The target is an SRPBCC domain-containing protein from Bacteroidota.

Target sequence: METTDFTFKLLTEKSPEHVFKTIRDVRSWWSGLYNESFTGETHELNDEFSFRAGEGAHYSKQKLIEVIPNKKVVWQITESELSFLEQTDEWVGTKVIFDIAEKDGKTELTFTHQGLTPEIECYDSCAPAWSMYLQDKLLPLLK

Starting minibinder: DVMIGTETFNGSIFILIVTEEEATGIVIDPNGNVSTYTFDEVKELAQTDPVFQLLRVFLLALKRRFRKRLRRLRRRR

However plausible they seem, all the structures and binding effects described here are computed, not measured.

## Mutant 1: N10K/P50A/R67F

What does N10K/P50A/R67F do to the starting binder? Computed binding is about unchanged, so the start remains the running best. In the binder's second helix, Ala50 keeps proline's contact with target Tyr34 but loses the backbone hydrogen bond to it and the contact with Met132. Phe67 gives up the salt bridge to target Glu86. Gains may offset these losses: binder Arg64 takes over that salt bridge, and Lys10, in a loop, hydrogen-bonds to the backbone of target Gly32.

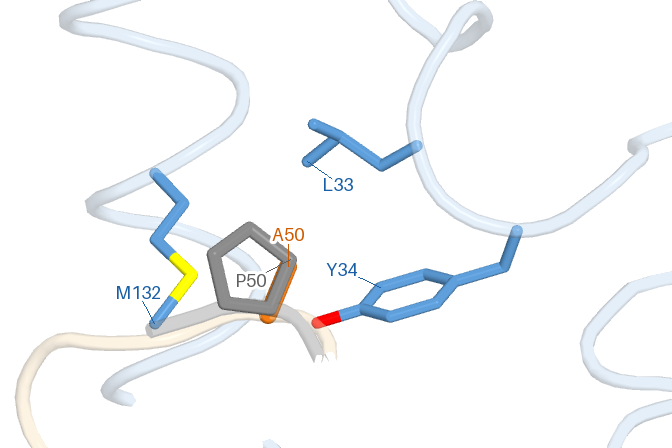
P50A, with the old side chain in gray, the new one in orange, and target Leu33, Tyr34 and Met132 in blue. Here and below, any dashes link polar atoms that lie close in one sampled model; some don't hold up in repeat predictions, and the text doesn't count them.

## Mutant 2: R64K

Does R64K, an exchange of positive residues in the second helix, matter? It is predicted to boost binding. Like the arginine, Lys64 lies against target Leu85 and Glu86 and hydrogen-bonds to the Leu85 backbone, but it also bonds to the backbone of Ser83. Its compact ammonium group probably fits among this loop's carbonyl oxygens better than arginine's broad, flat tip. This mutant becomes the running best.

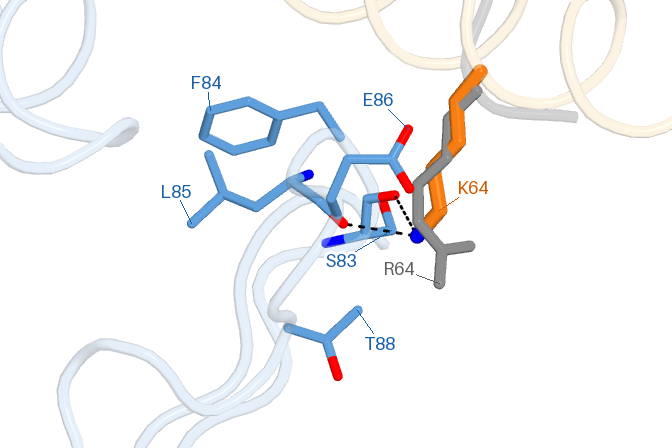
R64K beside target Ser83, Phe84, Leu85 and Glu86.

## Mutant 3: A46I

How does A46I, in the first helix, fare? It is expected to reduce affinity sharply and is dropped. Binder Ala46 only grazes target Pro128 and Met132, and the mutant cannot be placed reliably on the target. A branched side chain may crowd the interface or the binder's own fold, but no modelled contact establishes this.

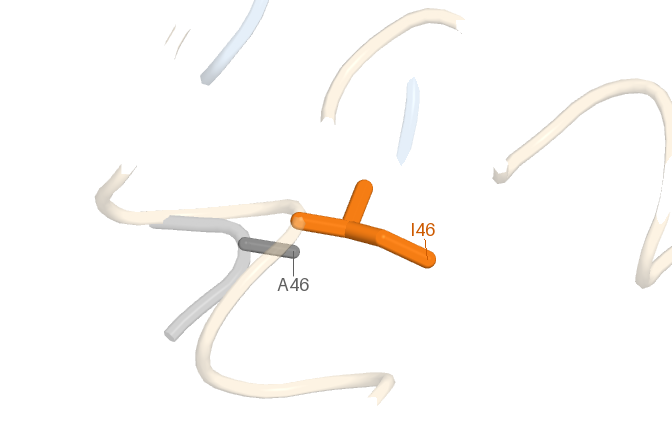
A46I laid onto the running best's pose, with no target residue near enough to draw.

## Mutant 4: P50W

What happens with P50W, early in the second helix? Computed binding goes down, so Pro50 stays. The proline nestles against target Leu33, Tyr34 and Met132. Tryptophan still meets Leu33 and Met132 but trades the Tyr34 packing for a backbone hydrogen bond. Binder Asn10 also loses its hydrogen bond to target Asn35, and binder Leu54 leaves target Gly54, suggesting that the large ring displaces its neighbors.

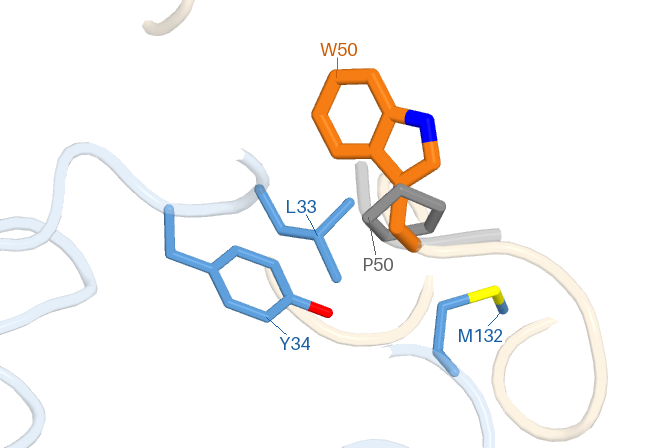
P50W with target Leu33, Tyr34 and Met132.

## Mutant 5: F9P/R56F/K64R

What comes of F9P/R56F/K64R? This mutant is predicted to bind far more weakly and is set aside. In the running best, Phe9 in the first strand rests on target Tyr34, Arg56 in the second helix meets target Asp124 and Ser125, and Lys64 holds the target's Ser83 loop. The mutant yields no trustworthy complex for comparison. Proline lacks a backbone NH and often disrupts strands, making F9P a suspect, though its effect is not isolated.

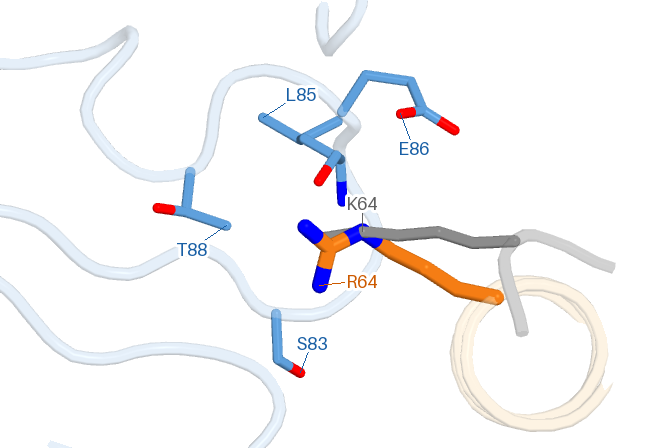
K64R near target Ser83, Leu85, Glu86 and Thr88.

## Mutant 6: I4T/R56F/F58R

How does I4T/R56F/F58R compare? It is expected to enhance affinity and becomes the running best. Phe56 gives up arginine's hydrogen bond to target Ser125 and lies against both Asp124 and Ser125. On the same helix, Arg58 replaces phenylalanine's contact with target Glu55 with a hydrogen bond to the Gly54 backbone. A positive side chain plausibly suits that acidic loop.

Binder Lys43 also gains a salt bridge to target Asp124, while contacts with target Asn35 and Gly54 from binder Asn10 and Leu54 lapse. Position 4, in the first strand, has no lasting target contact before or after. The three mutations are carried forward together, and none can be credited alone.

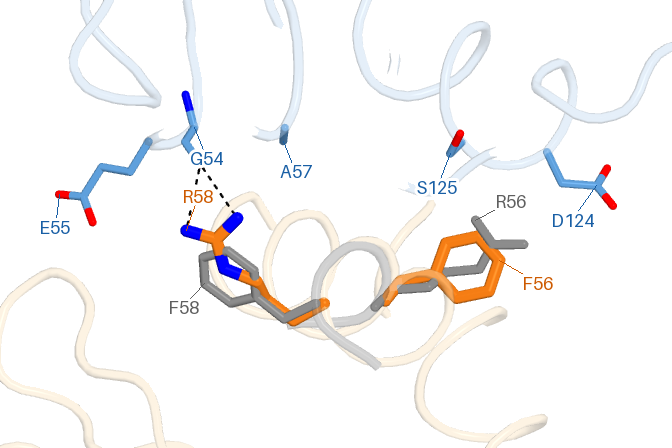
R56F and F58R with target Gly54, Glu55, Asp124 and Ser125.

## Mutant 7: Q47M/R58S/R67K

What is the effect of Q47M/R58S/R67K? Computed binding drops steeply, and the running best stands. Beforehand, Gln47 in the first helix touches target Pro128, Arg58 bonds to target Gly54, and Arg67 pairs with target Glu86. Shorter side chains at 58 and 67 might fail to reach these partners, but without a dependable model of the complex, the cause stays open.

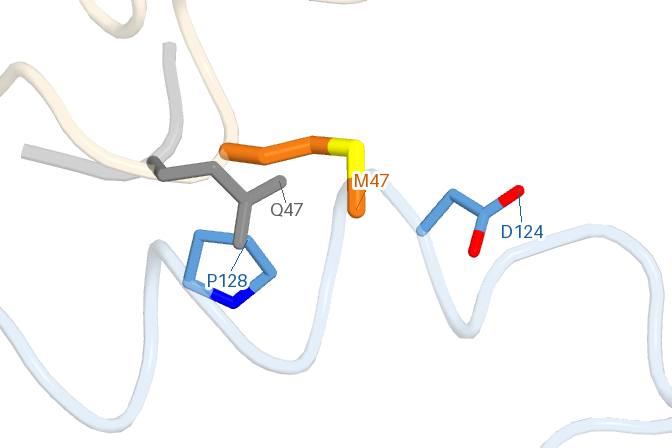
Q47M beside target Asp124 and Pro128.

## Mutant 8: P50I

What does P50I change? It is predicted to diminish binding and is not kept. Ile50 touches target Leu33, Tyr34 and Met132, as proline does, but the backbone hydrogen bond to Tyr34 disappears, along with binder Phe9's contact with that tyrosine. Taken with P50W and the mutant carrying P50A, this suggests that the patch prefers a compact residue to extra hydrophobic bulk.

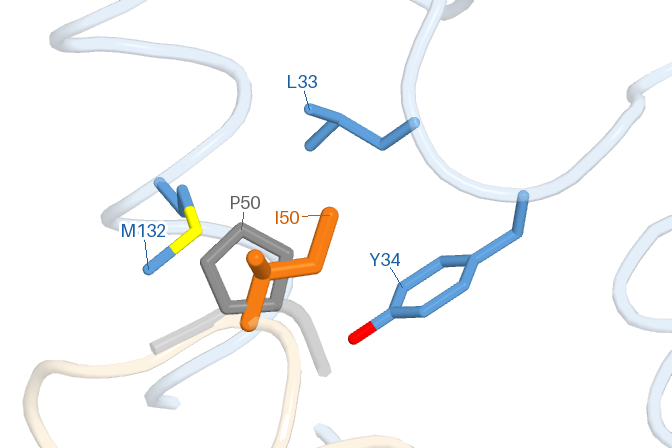
P50I among target Leu33, Tyr34 and Met132.

## Mutant 9: F9L/D49F/P50I

Where does F9L/D49F/P50I lead? The mutant is predicted to bind much worse and is discarded. Binder Phe9 and Pro50 both engage target Tyr34, while Asp49, in the loop between the helices, just brushes target Met132. No reliable bound arrangement emerges after the mutations. Altering two partners of Tyr34 at once may loosen this end of the interface, although only P50I has been tried alone.

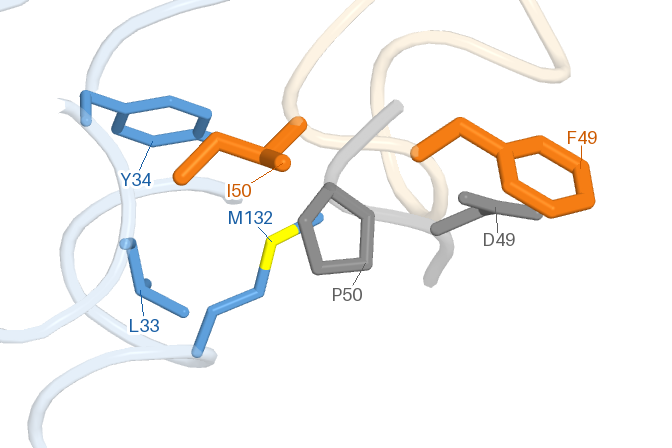
P50I and D49F laid onto the running best's pose, with target Leu33, Tyr34 and Met132.

## Mutant 10: F9Y/Q53M/K64L

How does the binder respond to F9Y/Q53M/K64L? The mutations are expected to reduce affinity greatly, so none is retained. The mutant's placement is uncertain, leaving only the old contacts as clues. Gln53, in the second helix, hydrogen-bonds to the target backbone at Ser125, as Lys64 does at Ser83 and Leu85. Methionine and leucine side chains cannot donate such bonds, which may contribute, as may the hydroxyl that F9Y adds near target Tyr34.

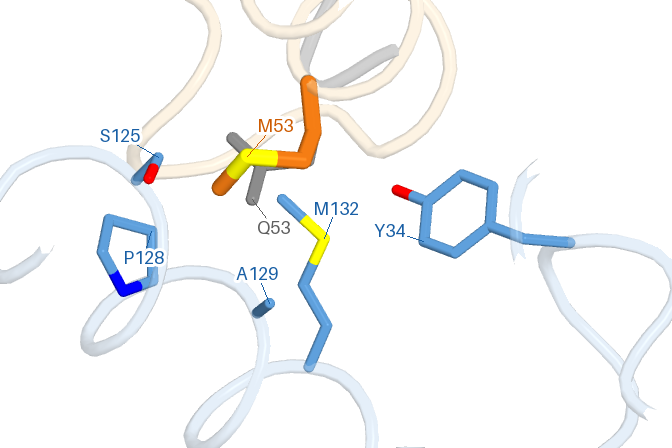
Q53M laid onto the running best's pose, with target Tyr34, Ser125, Pro128, Ala129 and Met132.

## Mutant 11: Q53N

What if Q53N shortens that side chain by one carbon? The mutant is predicted to bind more tightly and takes over as the running best. Asn53 keeps the hydrogen bond to the backbone of target Ser125 and the contact with Met132, while shedding glutamine's packing against Tyr34 and Ser125. Those contacts alone do not explain the gain. Perhaps the shorter amide makes the same bond with less strain or less loss of flexibility.

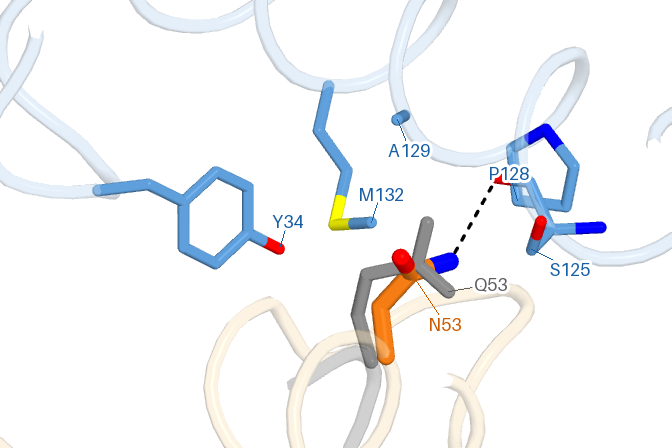
Q53N with target Tyr34, Ser125, Pro128, Ala129 and Met132.

## Mutant 12: D49E/L60V/R67E

What follows from D49E/L60V/R67E? Computed binding goes down, leaving the running best in place. Position 49 still only skims target Met132. In the second helix, Val60 scarcely reaches target Phe84, where leucine sat snugly, and Glu67 replaces the salt bridge to target Glu86 with a potentially repulsive like charge. Binder Lys64 also loses its bonds to the target backbone. Together these losses seem to outweigh new contacts with target Gly54, Glu55 and Ser125.

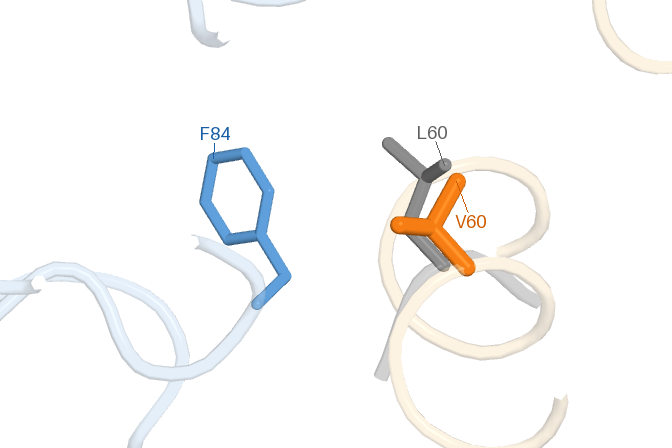
L60V next to target Phe84.

## Mutant 13: K64R

What does K64R do by itself? Restoring arginine is predicted to diminish binding, so lysine remains. Arg64 gains a salt bridge to target Glu86 and keeps the bond to the Leu85 backbone, but loses the one to Ser83. This mirrors mutant 2 and suggests that fitting the loop's backbone matters more here than adding a charge pair.

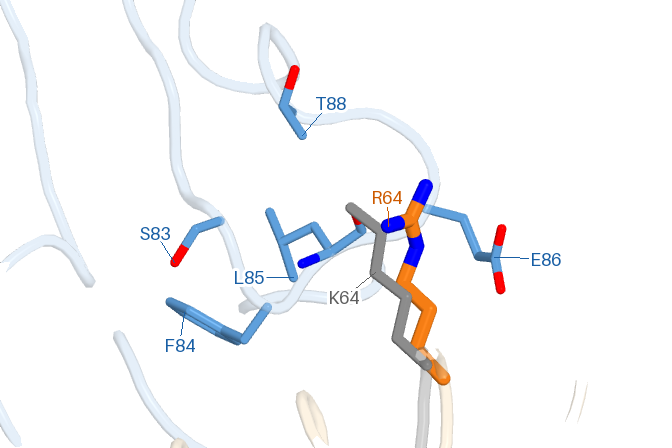
K64R beside target Ser83, Phe84, Leu85 and Glu86.

## Mutant 14: N53I/V57W/K64T

How does N53I/V57W/K64T, all in the second helix, turn out? It is predicted to bind far more weakly and is left behind. No credible complex is obtained, so any reason is inferred. Isoleucine lacks the amide of Asn53, which bonds to target Ser125. Threonine is probably too short to span target Ser83 and Leu85, and tryptophan may overfill the space where binder Val57 meets target Phe84.

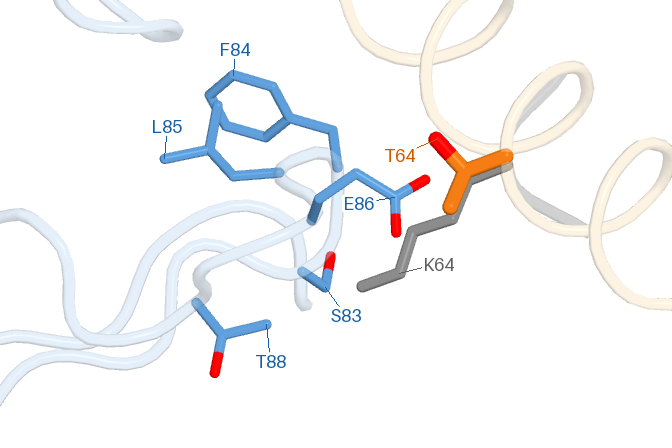
K64T laid onto the running best's pose, with target Ser83, Phe84, Leu85 and Glu86.

## Mutant 15: N53F/F56Y/A61S

What about N53F/F56Y/A61S, along the same helix? Computed binding falls a long way, and the running best is unchanged. Phe53 touches target Tyr34, Ser125, Ala129 and Met132 but forfeits the hydrogen bond to Ser125. Tyr56 keeps contact with target Ser125 while losing Asp124, and polar Ser61 only brushes target Phe84, against which alanine packed. Broader packing at 53 apparently cannot repay the combined losses.

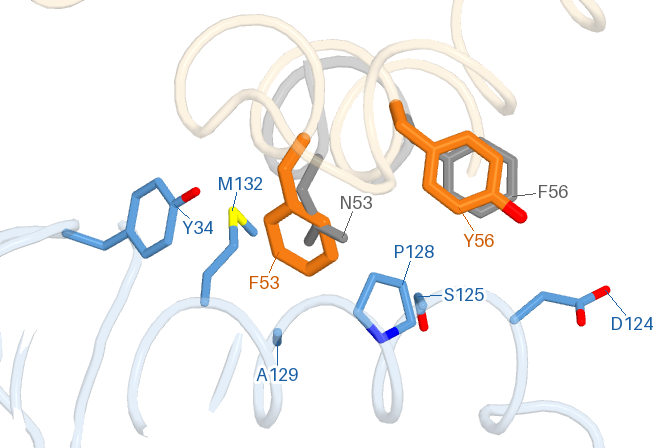
N53F and F56Y with target Tyr34, Asp124, Ser125, Ala129 and Met132.

## Mutant 16: F56R/V57I/K64R

What does F56R/V57I/K64R bring? It is expected to reduce affinity substantially and is not adopted. Arg56 regains its hydrogen bond to target Ser125, and Ile57 reaches that serine as well as Phe84. Arg64 forms salt bridges with target Glu86 and Glu121, but bonds to the backbone of Phe84 instead of Ser83 and Leu85. Meanwhile, binder Lys43 parts from target Asp124, and binder Leu60 from target Phe84. The new contacts may thus displace better ones. K64R is unfavorable alone, but the others' share is unknown.

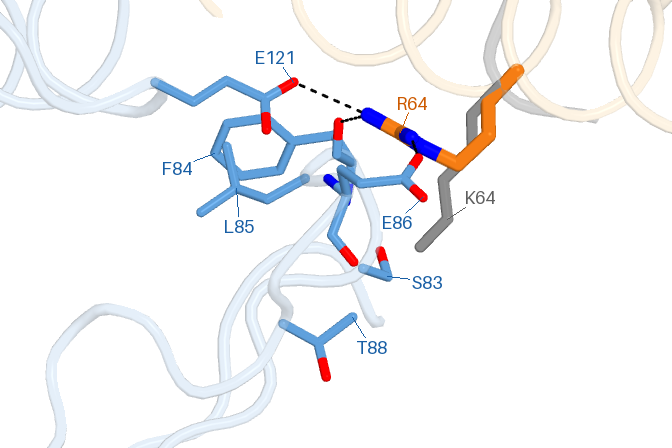
K64R with target Ser83, Phe84, Leu85, Glu86 and Glu121.

## The overall best

Mutant 11 is the overall best. It carries I4T/Q53N/R56F/F58R/R64K and is predicted to bind far better than the start.

Final sequence: DVMTGTETFNGSIFILIVTEEEATGIVIDPNGNVSTYTFDEVKELAQTDPVFNLLFVRLLALKKRFRKRLRRLRRRR

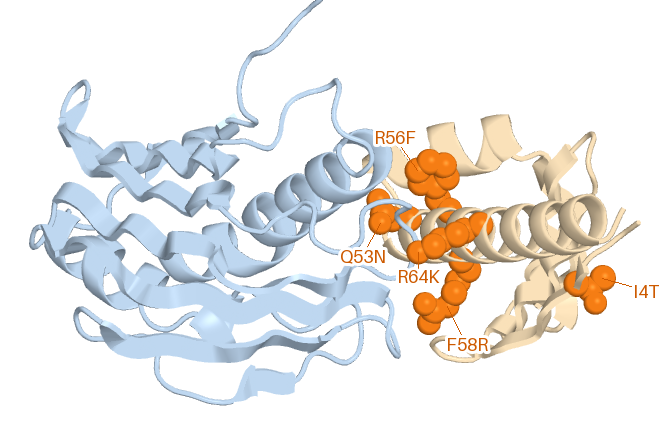
The final complex, with the target in pale blue, the binder in pale orange, and side chains that differ from the start as orange spheres.

## What this target wants

The predictions favor an interface carried by the binder's second helix, with hydrogen-bond donors sized to meet the target's backbone. Single mutations support Lys64 over arginine at target Ser83 and Leu85, Asn53 over glutamine at target Ser125, and compact Pro50 against target Leu33, Tyr34 and Met132.

Other preferences rest on modelled contacts and combined mutations. Nonpolar Phe9 and Leu54 cover target Tyr34, while Val57, Leu60 and Ala61 gather around target Phe84. Binder Phe56 lies on target Asp124 and Ser125, and Arg58 reaches the backbone of target Gly54. Positive Lys43 and Arg67 pair with target Asp124 and Glu86, respectively.

The predictions disfavor extra bulk at binder positions 46 and 50. Less certainly, they argue against nonpolar residues at 53, short or nonpolar ones at 64, replacing Phe9, and disturbing the packing around target Phe84. They also give no assurance that an added salt bridge helps when it costs a well-placed hydrogen bond.